Engineer: The target is a PKD domain-containing protein from Bacteroidota: MKATSVLFVAFLFFAASCGKTPFPCFIVSEKEDSIPVNKMVYFNAICSDNAKEYFWAFPNDSVAYEEYVGYIFRDTGNAEVSLMVGNGNKTQRMVKHLHVVQ

The starting minibinder is: DELDEIYEELRRASNGDNLGFLSLMLKFIRRQRSAESAKRLFEFLADRIDDDDALAIFKENGERVLARIERNQ

Predicted structure:
């Protein structure tokens, strides 16, 4: 492998990710202050901008990588859900605080 | 008329996924060039949502989008 080819490829990675800053956005299939416990709840991030990659963090160290995901909350009370989106170089993160009820 | 065509394109793109439909609407609202245009689009889309639960989710999220746009103007 040529040394110049390695440097050129590394430069292209850098240049290919000079697009607009990604914008995280998601909505929840239930009202955020009235999330039902023990029921599948859906999360949709299609409203995000400049996003090629998705990373969800749910309670109990649960993670997901899709644009559209489901999760079941097992405990009532306040729950934190975060979405991080990336474009290959830059990432941005948002958090929603949900209230899970019986 | 133009807004009606946008509405129908968003409905087709959602492929029957109501949550996806709402999410696409929010994306279009955020992409408006002005806060005034974003608000008009928000009100237009809200008026066409028949399902009360979907409308509540849309309004909650859409009002946050509008507030952020206005703050950044």
């Amino acid at each position: 492998m040529k040394a110049t080819s390695v440097l050129f490829v590394a430069f292209l990675f850098f240049a290919a990710s000079c697009g607009k800053t990604p914008f995280p956005c998601f909505i929840v299939s239930e009202k955020e202050d009235s999330i039902p416990v023990n029921k599948m709840v859906y999360f949709n991030a299609i409203c995000s901008d400049n996003a090629k990659e998705y990373f969800w963090a749910f309670p109990n160290d649960s993670v997901a990588y899709e644009e559209y995901v489901g999760y079941i909350f097992r405990d009532t009370g306040n729950a934190e859900v975060s979405l991080m989106v990336g474009n290959g170089n830059k990432t941005q993160r948002m958090v929603k605080h949900l209230h899970v009820v019986q | 008329d133009e807004l009606d065509e946008i509405y129908e394109e968003l409905r087709r793109a959602s492929n029957g996924d109501n949550l996806g439909f709402l999410s696409l609407m929010l994306k279009f609202i955020r992409r408006q060039r002005s806060a005034e245009s974003a608000k008009r689009l928000f009100e237009f889309l809200a008026d066409r949502i028949d399902d009360d639960d979907a409308l509540a989710i849309f309004k909650e999220n859409g009002e946050r989008v509008l507030a952020r746009i206005e703050r950044n103007q």

Analyst: Every structure and binding outcome here is computed, and none is measured.

Engineer: The first mutant is I57R. Binder I57, on helix 4, rests against the target's S29 and E30. Tell me if the substitution compromises binding.

Analyst: Yes, predicted binding is compromised, and the starting design remains the incumbent. No reliable complex emerges, so there are no new contacts to read. Arginine might seem a match for E30, but the snug fit of a compact hydrophobic side chain may matter more.

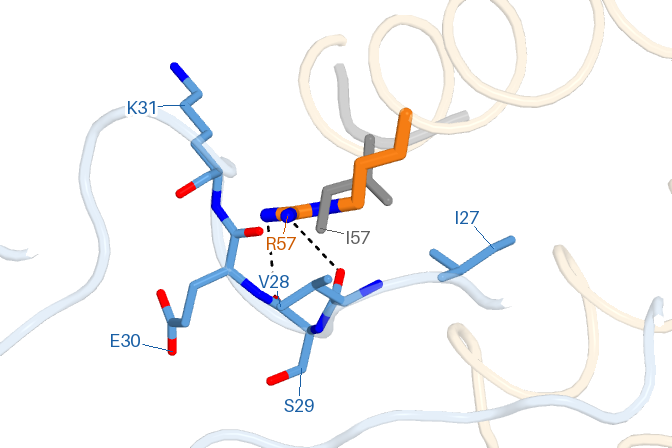
Binder substitution I57R near target S29, E30 and K31, with the old side chain gray, the new one orange and target residues blue. These views use one predicted model apiece and draw its polar contacts as dashes; the text follows the consensus of the predictions, so the two can differ.

Engineer: Say whether I57Y, at that same contact with target S29 and E30, hurts or helps.

Analyst: It is predicted to hurt, again leaving the binder's placement uncertain. Tyrosine and arginine differ in chemistry but are both larger than isoleucine, which suggests limited room here.

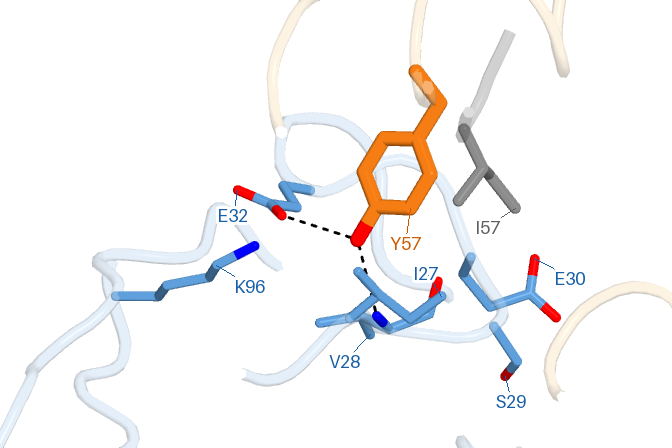
Binder I57Y with target S29, E30 and E32.

Engineer: Next are G20A and K27V on helix 2. G20 grazes target N44 and I46, while K27 lies against C47 and hydrogen-bonds to the backbone of S48. Does the pair reduce binding?

Analyst: Yes, it reduces predicted binding, and the complex has no dependable arrangement. Valine cannot supply lysine's hydrogen bond and is less comfortable in a helix, but the alanine could also be responsible.

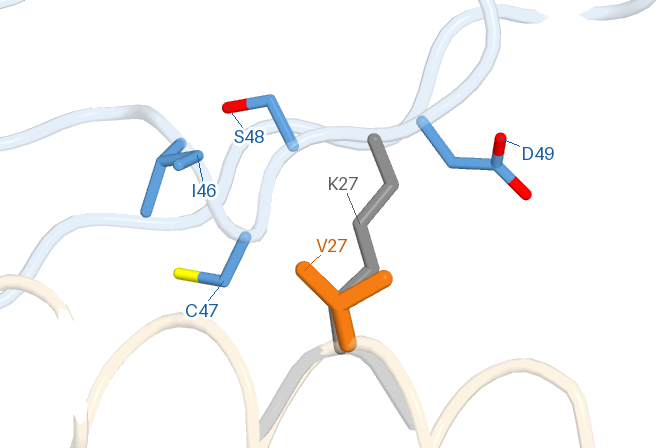
Binder K27V beside target I46, C47 and S48.

Engineer: Binder D53, on helix 4, has no lasting contact with the target. Is D53N predicted to be the better binder?

Analyst: Yes, predicted better, and it becomes the incumbent. N53 only brushes target S29 and K31, which hardly explains the gain. Removing a negative charge near the target's acidic E30 and E32 may help.

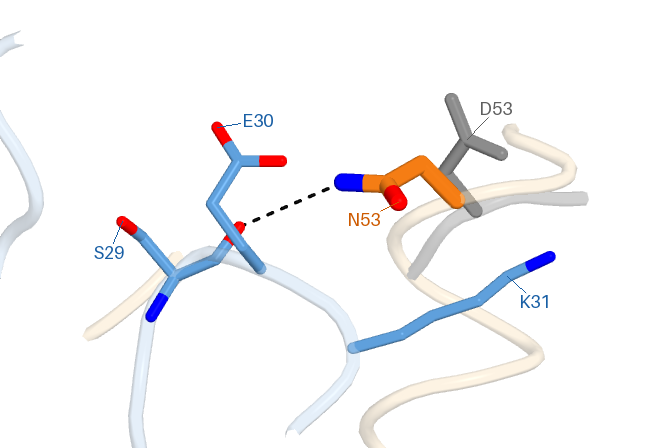
Binder D53N with target S29, E30 and K31.

Engineer: Now L26A with E60L. Binder L26 lightly touches target I27 and C47, and E60 sits against the like-charged E32. Tell me if these compromise binding.

Analyst: Yes, severely in the prediction, with no trustworthy binding geometry. Leucine would remove the charge conflict, but it puts a greasy group beside an acid, while alanine takes hydrophobic bulk from helix 2. Either could outweigh the relief.

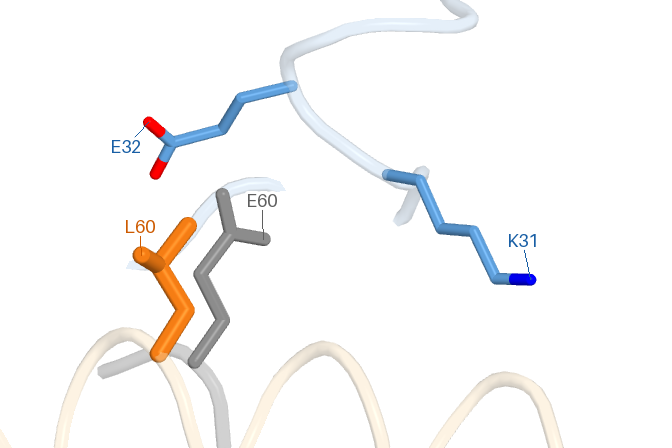
Binder E60L beside target K31 and E32.

Engineer: Say whether L26I alone hurts or helps, given the leucine's faint contact with target I27 and C47.

Analyst: It helps in the prediction and joins N53 in the incumbent. I26 settles against C47. Elsewhere, binder L19 picks up target Y68, while binder R68 eases away from F23. Isoleucine branches closer to the backbone, which probably fits this hydrophobic spot better at the same size.

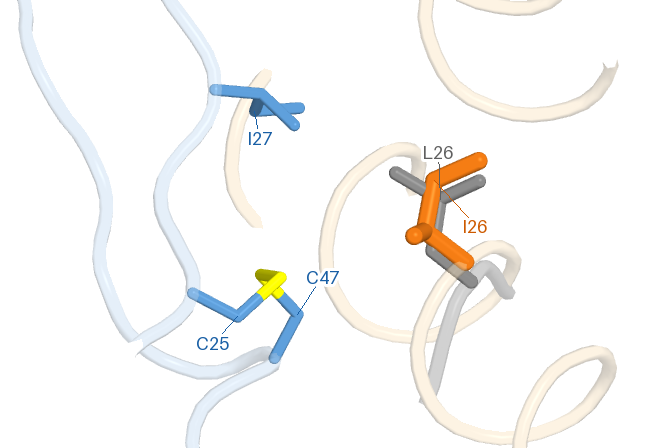
Binder L26I with target C25, I27 and C47.

Engineer: Binder L19, on helix 2, nestles among target I27, S29, Y42, F43, N44 and Y68. Does L19M reduce binding?

Analyst: Yes, predicted binding falls. Methionine keeps I27, S29, N44 and Y68 and adds V28, but loses Y42 and F43. Binder K27 also loses a hydrogen bond to the backbone of I46. A few gains elsewhere do not compensate. Leucine's forked tip probably fills this partly aromatic patch better than a flexible, unbranched chain.

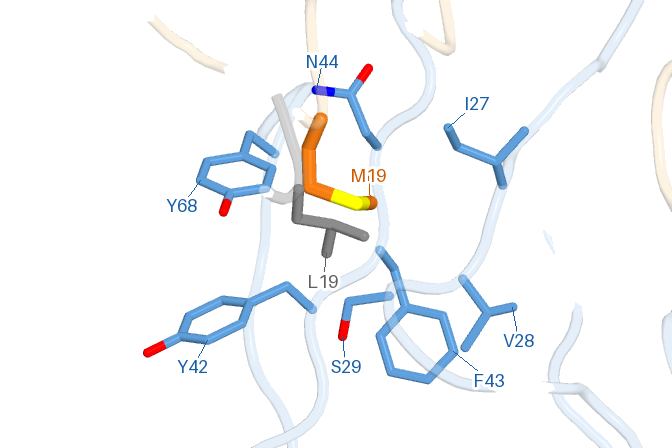
Binder L19M among target I27, V28, S29, Y42, F43, N44 and Y68.

Engineer: Take L22M with K27A. Binder L22 just reaches target I27, and K27 lies along C47, hydrogen-bonding to the backbone of I46 and S48. Is this mutant predicted to be the better binder?

Analyst: No, predicted worse. M22 makes no consistent contact, and A27 still touches C47 but cannot make lysine's hydrogen bonds. Binder S23 also loses its bonds to N44 and C47. Both mutants that replace K27 fare worse, which suggests its long reach and donor group matter, though each carries a second substitution.

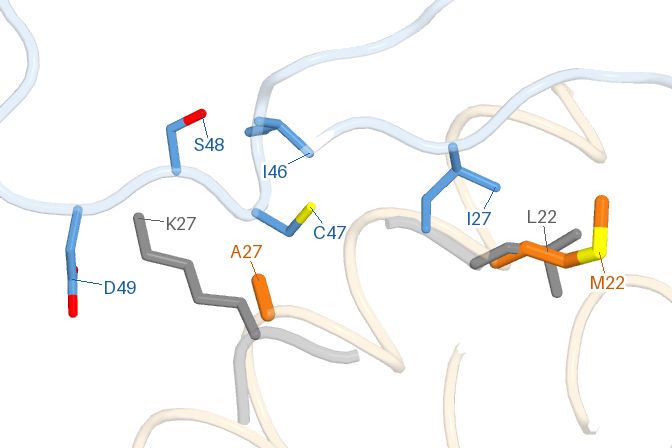
Binder K27A and L22M near target I27, I46, C47 and S48.

Engineer: Back to binder L19, with its contacts to target I27, S29, N44 and the aromatic residues. Tell me if L19I compromises binding.

Analyst: Yes, it is predicted to. Isoleucine retains I27, S29 and N44 but loses Y42, F43 and Y68. Together with the methionine result, that suggests hydrophobicity alone is insufficient and leucine's shape is what reaches Y42. The swap favored at position 26 does not transfer here.

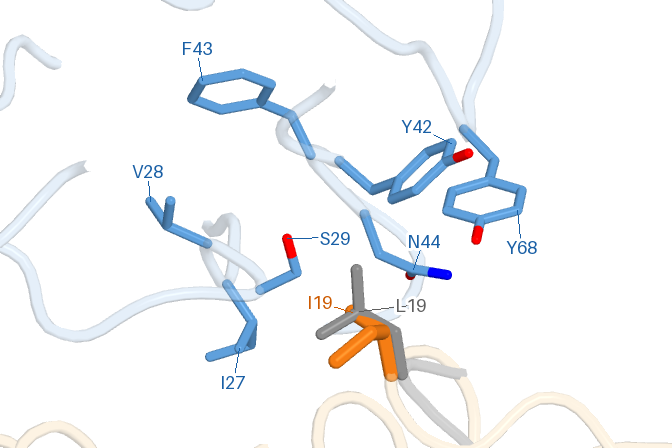
Binder L19I among target I27, S29, Y42, F43, N44 and Y68.

Engineer: Binder E5, on helix 1, makes no regular target contact. Say whether E5R hurts or helps.

Analyst: Neither, as predicted binding is about the same, so the incumbent keeps E5. Arginine also stays clear of the target, which is probably why the charge reversal matters so little.

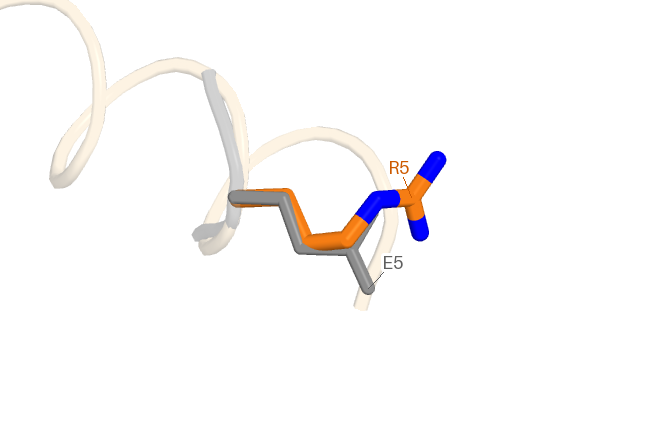
Binder E5R, with no target residue close enough to draw.

Engineer: Next come G20D and R68Q. Binder G20 skims target N44 and I46, and binder R68, on helix 4, is only marginally against F23. Do they reduce binding?

Analyst: No, they increase predicted binding, and both enter the incumbent. D20 hydrogen-bonds to N44 and leans on target Y68, while Q68 still only grazes F23. Binder D17 now rests on Y68 and hydrogen-bonds to it, although L19 loses F43 and S23 loses its N44 bond and I46 contact. The new polar contacts are a plausible cause, but I cannot divide the credit between the substitutions.

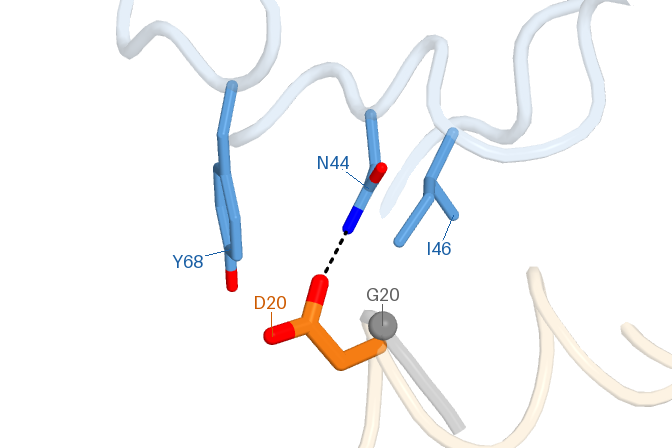
Binder G20D with target N44, I46 and Y68.

Engineer: Then D20S with E60R. Binder D20 has that bond to target N44 and contact with Y68, and E60 still faces E32. Is this mutant predicted to be the better binder?

Analyst: Yes, predicted better, and it takes over as incumbent. S20 gives up Y68 but keeps the N44 bond, and binder S23 regains hydrogen bonds to N44 and the backbone of C47. R60 replaces a like-charge encounter with a salt bridge to E32. Both changes make chemical sense, and this mutant cannot separate them.

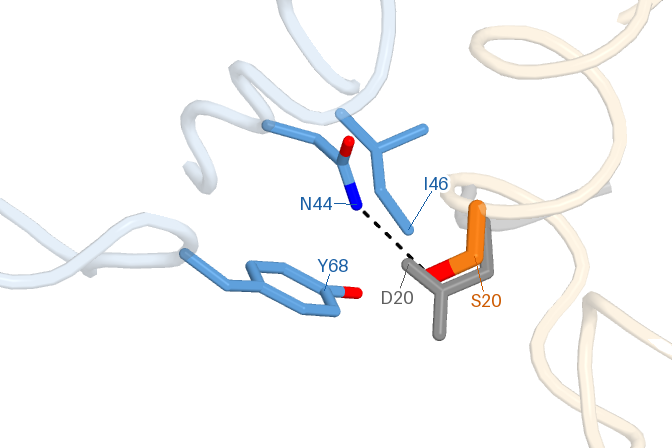
Binder D20S with target N44, I46 and Y68.

Engineer: In this new background, binder I57 still rests on target S29 and E30. Tell me if I57R compromises binding now.

Analyst: Yes, the predicted loss is large, and no convincing complex forms. The changes elsewhere have not made arginine acceptable. It suits the neighborhood of E32, but a nearby acid evidently is not enough at a position that seems to need close packing.

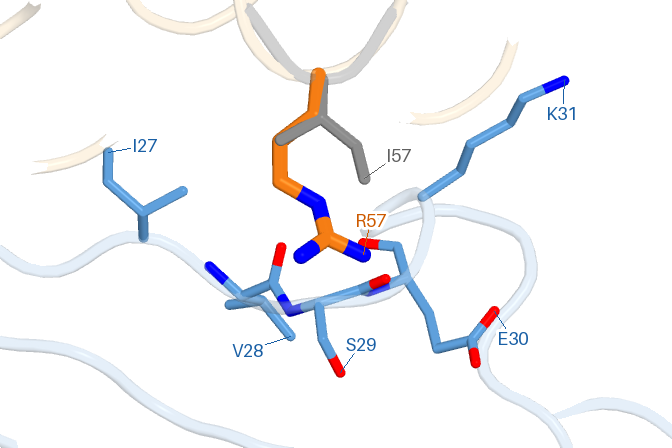
Binder I57R, laid onto the earlier design's pose, near target S29, E30 and K31.

Engineer: Neither binder N15, in a loop, nor A54, on helix 4, holds a contact with the target. Say whether N15K with A54L hurts or helps.

Analyst: Neither, since predicted binding is comparable, and the incumbent stands. Binder S23 adds a hydrogen bond to the backbone of I46, but neither new side chain engages the target, so the added charge and bulk seem to go unused.

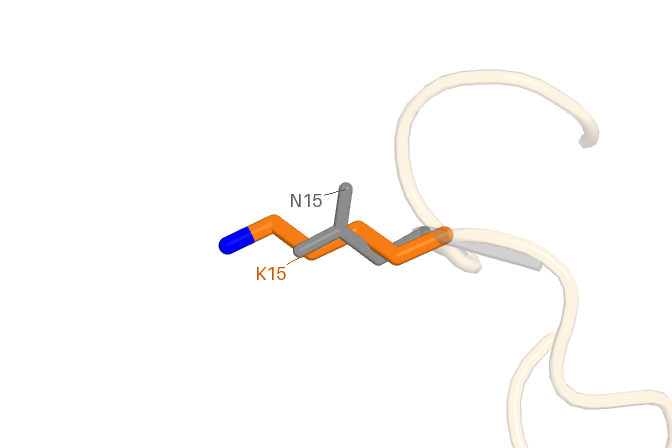
Binder N15K, with no target residue near enough to show.

Engineer: Pair N15K with K59E instead. Binder K59, on helix 4, is also free of steady target contacts. Does that reduce binding?

Analyst: No, predicted binding holds, and neither is carried forward. K15 and E59 both stay off the target. Position 59 adjoins the salt-bridging R60, but neighbors in a helix point in different directions, which probably explains its tolerance.

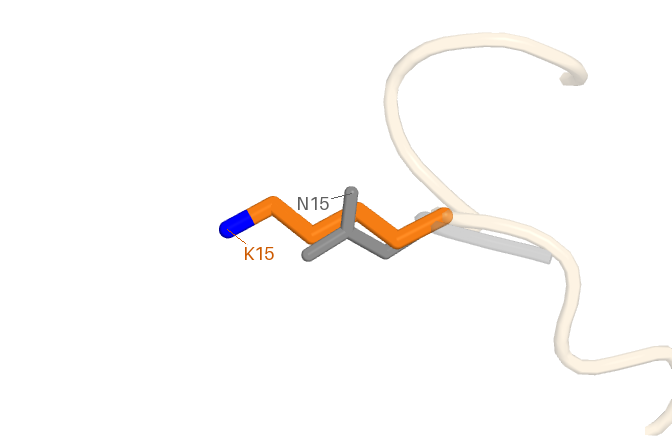
Binder N15K in the mutant that also carries K59E, with no target residue in drawing range.

Engineer: Binder S20 hydrogen-bonds to target N44. With R60 kept, is S20D predicted to be the better binder?

Analyst: No, predicted worse. Aspartate bonds to N44 and recovers the Y68 contact, but binder S23 loses its hydrogen bonds to N44 and C47. This isolates position 20 and shows that serine is favored here in its own right. The small hydroxyl may let S20 and S23 share N44, where the larger, charged group disturbs that arrangement.

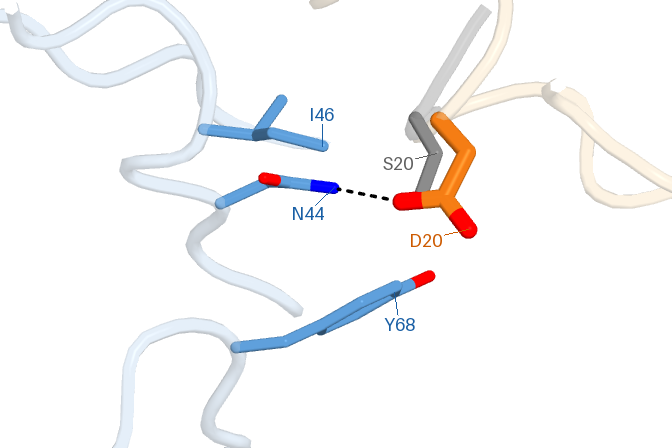
Binder S20D with target N44, I46 and Y68.

Engineer: Binder D17, in the loop before helix 2, lies against target Y68 and hydrogen-bonds to it. Tell me if D17F compromises binding.

Analyst: Yes, predicted binding is far worse. One might expect the rings to stack, but F17 makes no stable target contact, and binder I26 loses I27. Phenylalanine cannot accept the hydrogen bond. Aspartate often stabilizes the start of a helix too, so the binder's own shape may suffer.

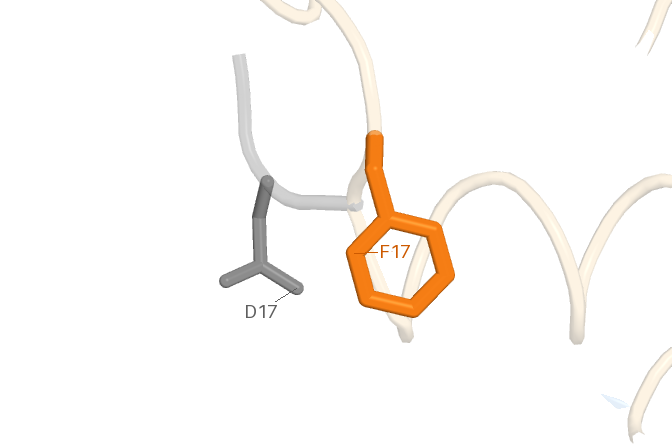
Binder D17F, with the old binder laid onto the new pose and no target residue close enough to draw.

Engineer: Which design comes out best overall?

Analyst: The incumbent carrying G20S, L26I, D53N, E60R and R68Q. It is predicted to bind far better than the start, with a confidently modelled interface. Its sequence is: DELDEIYEELRRASNGDNLSFLSLMIKFIRRQRSAESAKRLFEFLADRIDDDNALAIFKRNGERVLAQIERNQ

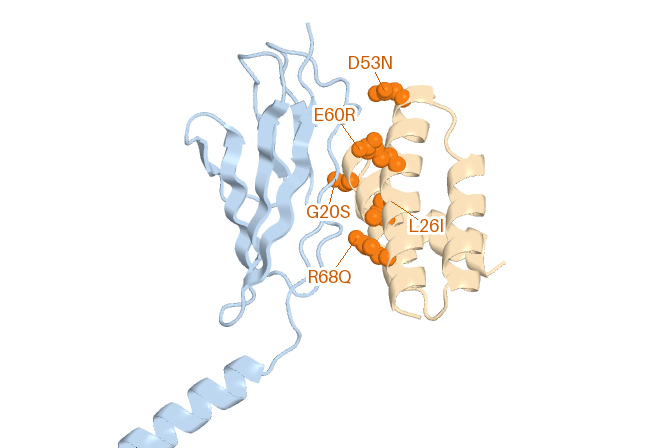
The whole final complex, with the target pale blue, the binder pale orange and side chains that differ from the start as orange spheres.

Engineer: What does this target want from a binder?

Analyst: The predictions favor well-fitted hydrophobic side chains surrounded by polar contacts, mainly from helices 2 and 4. They favor binder L19 against target I27, Y42 and Y68, I26 against I27 and C47, and I57 against S29 and E30. Small hydroxyls at binder 20 and 23 share target N44, D17 bonds to Y68, and the long K27 reaches the backbone of I46 and S48. A neutral asparagine is preferred to aspartate at binder 53.

In the modelled complex, binder R30 and R31 pair with target D49, R60 and R64 pair with E32, and N61 bonds to K96, although no mutant tests these alone.

The predictions argue against larger residues at binder 57, methionine or isoleucine at 19, phenylalanine at 17, aspartate in place of S20 and, less certainly, shortening K27. The substitutions at binder 5, 15, 54 and 59, which stay off the target, offer no predicted gain.